A tryptophan sits on a helix of the target, a response regulatory domain-containing protein from Donghicola, amid a hydrophobic patch rimmed with charged side chains. A 65-residue helical minibinder is set against this patch. The structures here are modeled rather than measured, so read every effect on binding as a prediction.

Target: MRVALIEDDDLHAEVVGRWMARESRVVFKRFHSATEFLDSLTSNDSDLPDVVFVDYHLGESTGAEFVTKIRGMTDARSDIGIVLFSGVDIVEFSEILEGLDVDGFLLKDDLSRERLTMVAGLAVQSSHRRQELSELKGR

Starting binder: GIEEEIPEIRRLARELDSQLPELGRMLAEAGGDDDAIDKLSEKIVKVNNAKVRAEARLRALEAAQ

Co-folded model of the target and the binder:
Amino acid sequence: MRVALIEDDDLHAEVVGRWMARESRVVFKRFHSATEFLDSLTSNDSDLPDVVFVDYHLGESTGAEFVTKIRGMTDARSDIGIVLFSGVDIVEFSEILEGLDVDGFLLKDDLSRERLTMVAGLAVQSSHRRQELSELKGR
Amino acid sequence: GIEEEIPEIRRLARELDSQLPELGRMLAEAGGDDDAIDKLSEKIVKVNNAKVRAEARLRALEAAQ
């Protein structure tokens, strides 16, 4: 499973990276910004992540802008698993989440190794199901 | 008011920030105890997230003055 993380905060990224390093079947890569991640998708590295975790608050921009951009792509990149990280309660952002095409959500205050792994796996399954439906309709 | 809230939030942010070095030291001393490492890591994330929120609130209040 290929896991990407878009996280500006080095402390949060180090914790997630340490937990992902303990998972024997995970290949993990951290990006500091949505721009850095998007450049990697167009820079000769042909391996798409199975799931990307993205901080909803990315300094100057939001994870919502990132989700919209990925889902607007016209190829396999539009189907990657997306999990939003948030430092605030999901109830405060429920209307925002209803408008976003994501595969999961995780509160930073509820973060644990087990929850991170579980949400990643569920998001990958959601992404694979979407890809299968898209392929059936596209035919 | 804002005048009263700014000093309180600044104190909170400093208090939260002051906890992180001790938690980091405890993490480094945990050795190979995976459960202790996981518990400390969860605490570090919570404290850091609370600090980041307090700092963001402080910046917003200072900009509103």

The tryptophan is the target's W19, and L11, V15 and L111 make up much of the patch. The binder's second helix lies across it, with D34 and D38 forming salt bridges to the target's R22 at one end and R53 pairing with the target's D109 at the other.

The first step is L27→F, and predicted binding is sharply reduced. On the binder's first helix, L27 only grazes the target's R18. With the larger ring, the model cannot place the binder reliably, so there are no new contacts to explain the loss.

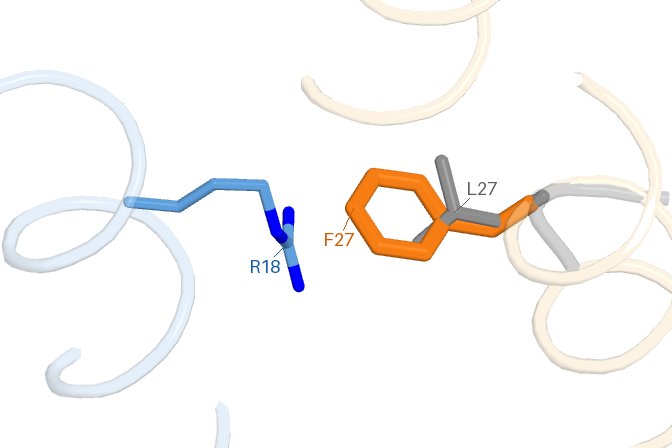
L27→F laid onto the earlier pose near the target's R18, with the old side chain gray, the new one orange and target residues blue. Throughout, dashed lines are the polar contacts of just the one model drawn; the text goes by what most predictions agree on, which may be fewer bonds.

Back on the starting design, D34→E and V45→I together make the binder much less likely to bind, by the model. D34 pairs with the target's R22, and V45 nestles among its H12, V15, K108 and L111. Each replacement adds just one carbon, yet no dependable complex emerges, and neither can be blamed alone.

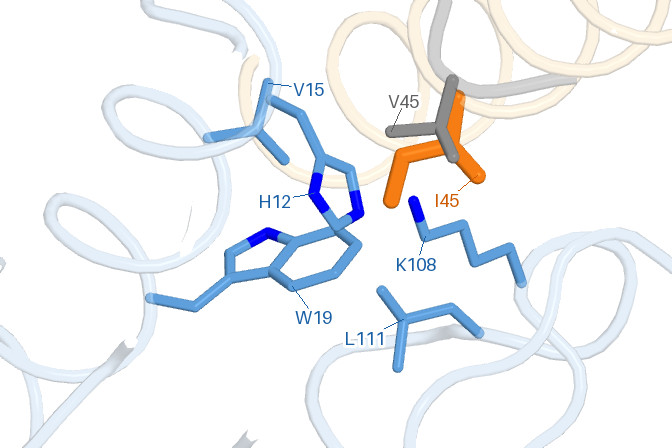
V45→I with the target's H12, V15, W19, K108 and L111.

With I37→V, predicted binding is reduced. I37, on the second helix, has no lasting contact with the target, and the valine variant's placement is uncertain. The contacts leave this result unexplained.

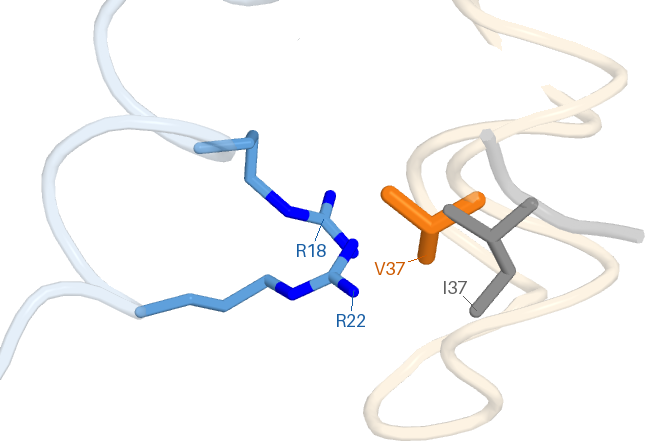
I37→V beside the target's R18 and R22.

Next come I44→L and R53→L, which greatly reduce predicted binding. I44 rests against the target's L11, while R53 makes its salt bridge to D109 and a hydrogen bond to the backbone of G87. Leucine can make neither polar link, a plausible cost, but both positions change at once and the model settles on no clear arrangement.

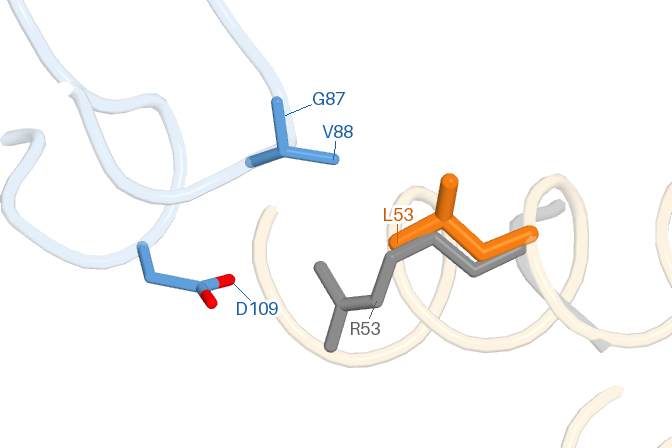
R53→L laid onto the earlier pose, with the target's G87, V88 and D109.

S41→G improves predicted binding and gives a new best design so far. Serine presses against the target's V15 and W19, whereas glycine hardly reaches them. Some contacts go, including hydrogen bonds from the binder's D38 to W19 and N48 to D9. However, the binder's L27 now meets the target's E14, and backbone hydrogen bonds link L27 and G31 to the target's R18. Removing the side chain may let the binder settle closer on that side.

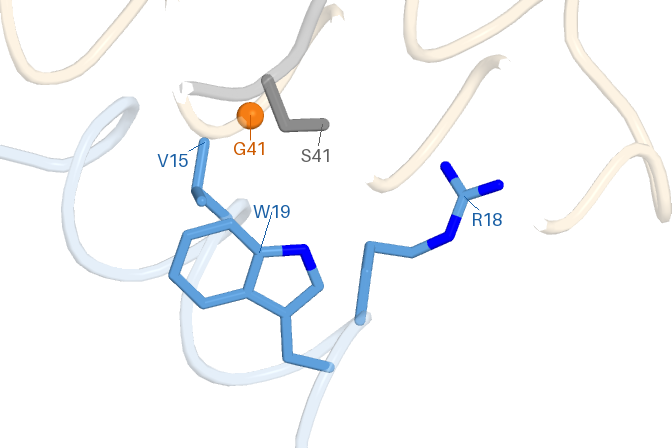
S41→G opposite the target's V15, R18 and W19.

On this glycine design, I37→M leaves predicted binding essentially unchanged. I37 now leans on the target's R18, while the flexible methionine only brushes R18 and W19. The contacts lost in the previous step return, but the binder's G31 gives up its hydrogen bond to R18. The trade appears even, and isoleucine stays.

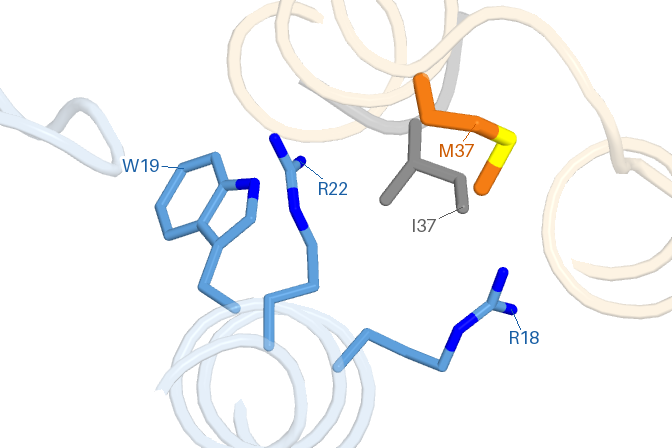
I37→M near the target's R18, W19 and R22.

Combining L27→F and I37→V makes the binder more likely to bind, by the model, and both are carried forward. F27 keeps leucine's contacts with the target's E14 and V15 and the backbone hydrogen bond to R18, and also lies against R18. Position 37 swaps its contact with R18 for a backbone hydrogen bond to the target's W19. Each replacement fared poorly alone in the starting design, so they may depend on each other or on the room left by G41.

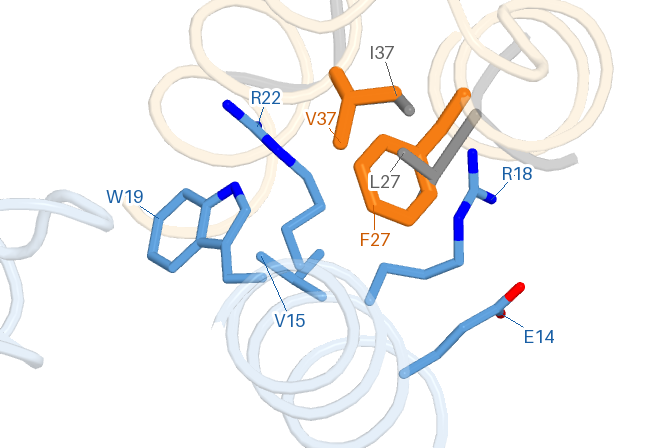
L27→F and I37→V with the target's E14, V15, R18, W19 and R22.

Reversing a charge with D38→R reduces predicted binding. Aspartate forms salt bridges with the target's R22 and R113. Arginine finds a new partner in the target's E114, but gives up those bridges and puts positive charge beside R113. This corner seems to suit an acid better, even though the binder's D34 takes over the pairing with R113.

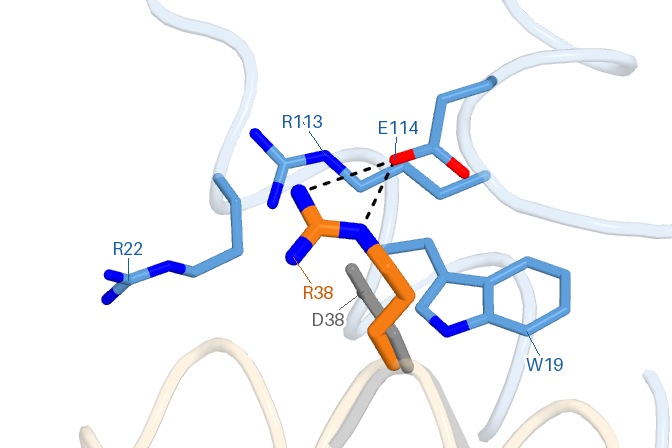
D38→R among the target's W19, R22, R113 and E114.

After F27→V and K46→E, the binder is far less likely to bind, by the model, and its position on the target is unresolved. Valine is probably too short to cover the target's E14, V15 and R18 as the ring does. Glutamate would put a negative charge where K46 touches the target's acidic D109. Either could be responsible.

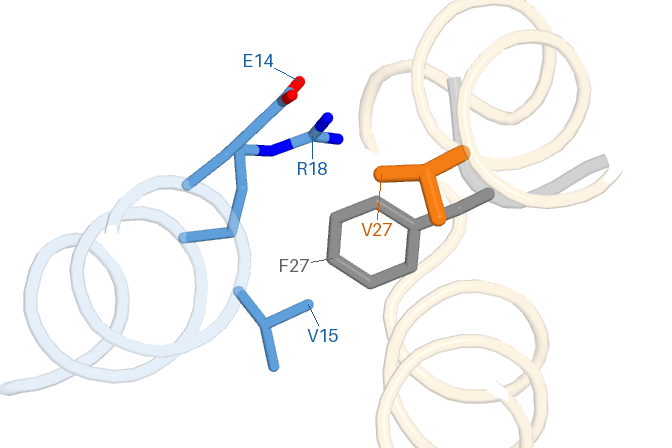
F27→V with the target's E14, V15 and R18.

Predicted binding is reduced by L20→D. On the first helix, L20 makes a hydrophobic contact with the target's L11. Aspartate loses it and sits near the target's D9, where like charges probably repel. Farther off, the binder's D34 and V37 lose backbone hydrogen bonds to the target's R22 and W19.

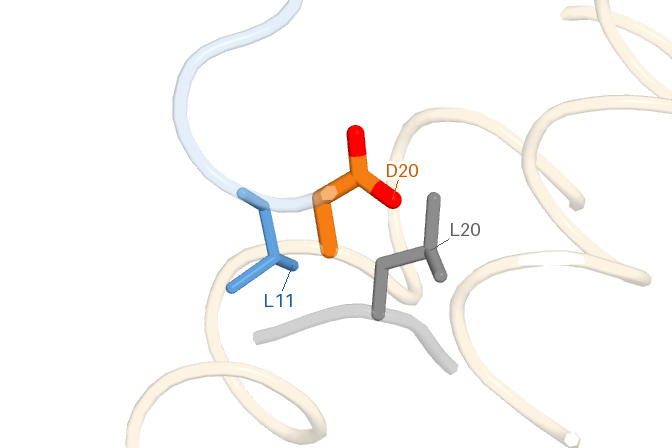
L20→D next to the target's L11.

V45→I, now on its own, improves predicted binding and joins the best design so far. Valine touches the target's H12, K108 and L111. Isoleucine keeps K108 and L111 and exchanges H12 for V15 and W19, suggesting that its extra carbon fills the hydrophobic center better. The earlier loss with this replacement may therefore reflect D34→E or the different surrounding sequence.

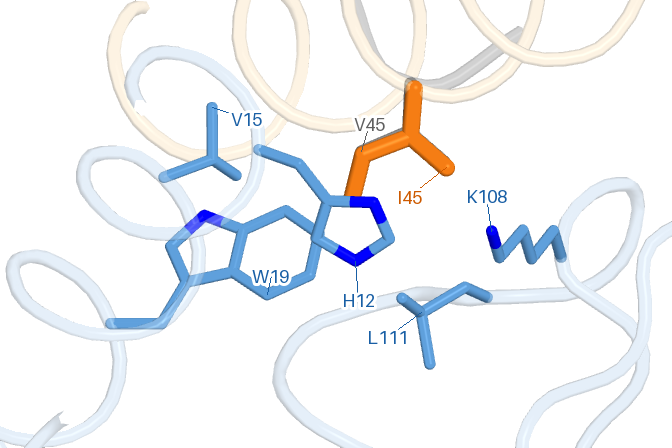
V45→I amid the target's H12, V15, W19, K108 and L111.

The pair L20→A and I45→L leaves the binder less likely to bind, by the model. Alanine scarcely reaches the target's L11. Leucine at 45 retains the target's V15, W19 and L111, but trades K108 for H12. The thinner cover over L11 echoes the aspartate result, though the altered branching at 45 could matter too.

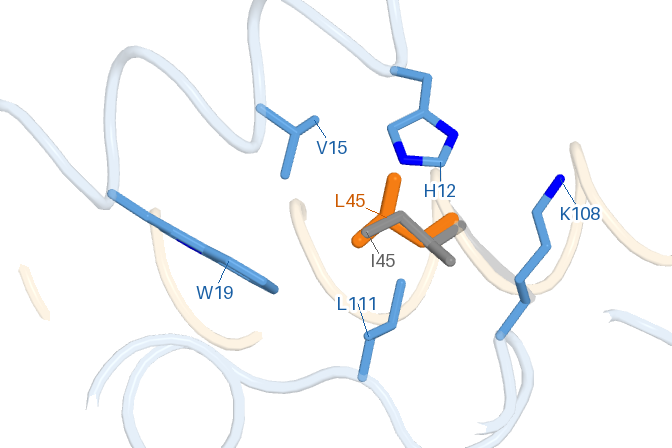
I45→L with the target's H12, V15, W19, K108 and L111.

With N48→L and V52→E, predicted binding is improved, and both enter the best design so far. Leucine gives up asparagine's hydrogen bond to the target's D9 and instead rests against D9 and H12. V52 has no consistent partner, but glutamate reaches the target's K108 to form a salt bridge, despite the like charge of the target's D55 nearby. The gain could come from the added packing, the ion pair or both.

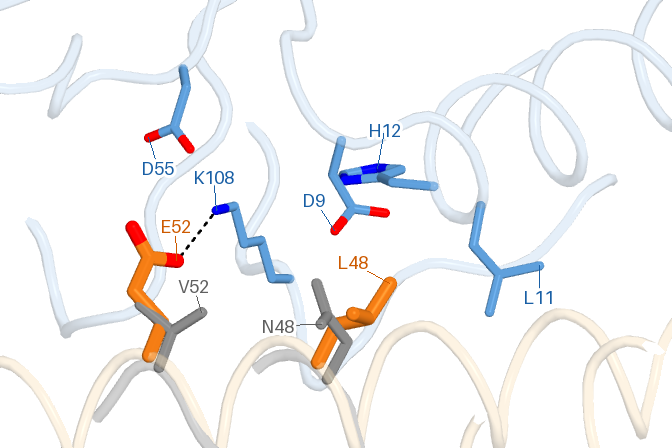
N48→L and V52→E with the target's D9, L11, H12, D55 and K108.

G41→Y brings a large reduction in predicted binding. Glycine sits just off the target's V15 and W19, and with tyrosine the model finds no convincing fit. Since even serine does worse here than glycine, the likely reason is that a ring has no room between the helices.

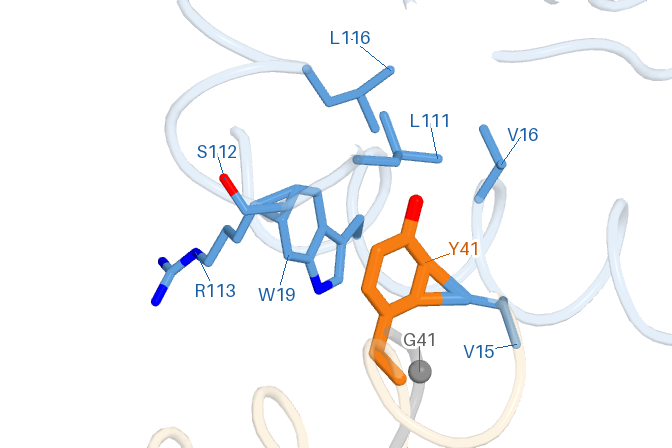
G41→Y facing the target's V15, V16, W19, L111, S112, R113 and L116.

Predicted binding is about the same after V37→I, so valine is kept. Both residues touch the target's R18 and make a backbone hydrogen bond to W19. That indifference hints that F27 supplied more of the earlier joint gain, although the design has changed since then.

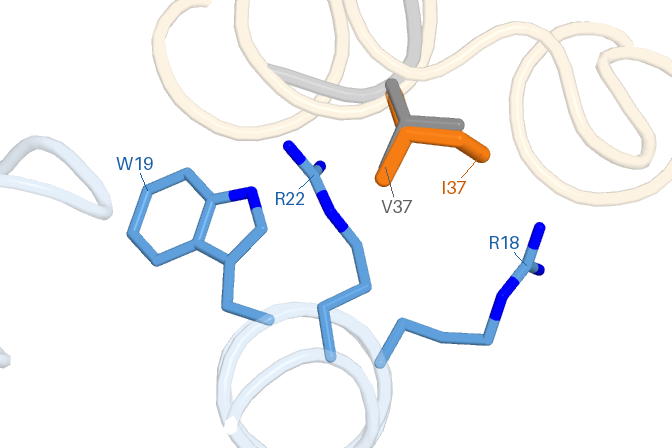
V37→I alongside the target's R18, W19 and R22.

Under F27→I and K46→N, predicted binding is reduced. Isoleucine preserves the backbone hydrogen bond to the target's R18 but loses the ring's packing against E14, V15 and R18. Asparagine only skims the target's D109, which lysine reaches well, and the binder's I45 slips away from the target's K108. Both replacements shrink the contact surface, so their shares of the loss cannot be separated.

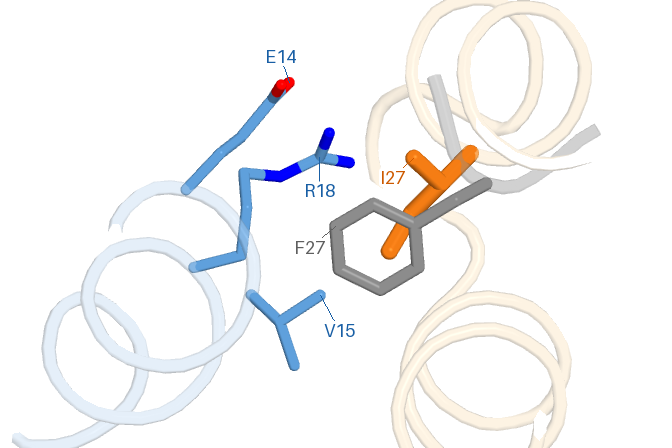
F27→I with the target's E14, V15 and R18.

The best design overall carries L27→F, I37→V, S41→G, V45→I, N48→L and V52→E. Its predicted binding is greatly improved over the start, and the model is confident in its interface.

Final binder: GIEEEIPEIRRLARELDSQLPELGRMFAEAGGDDDAVDKLGEKIIKVLNAKERAEARLRALEAAQ

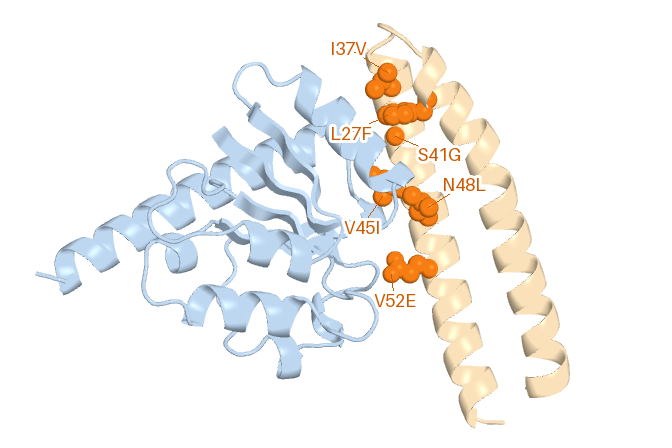
The whole final complex, with the target pale blue, the binder pale orange and the side chains that differ from the start as orange spheres.

The predictions favor a binder that leaves room at the target's V15 and W19 and covers the surface around them with hydrophobic side chains. That means glycine at binder position 41, isoleucine at 45 reaching toward the target's L111, and L20 and I44 over the target's L11. With G41 in place, phenylalanine at 27 suits the stretch from the target's E14 to R18, while position 37 tolerates valine or isoleucine.

At the rim, the predictions favor complementary charges: the binder's D34 and D38 toward the target's R22 and R113, and its K46 and R53 toward D109. The binder's L48 and E52, supported only as a pair, extend the interface at the target's H12 and K108. The clearest things to avoid are bulk at 41, a positive charge at 38 and an acid at 20. Smaller side chains at 27 and 46 also look unfavorable, though they were only changed together.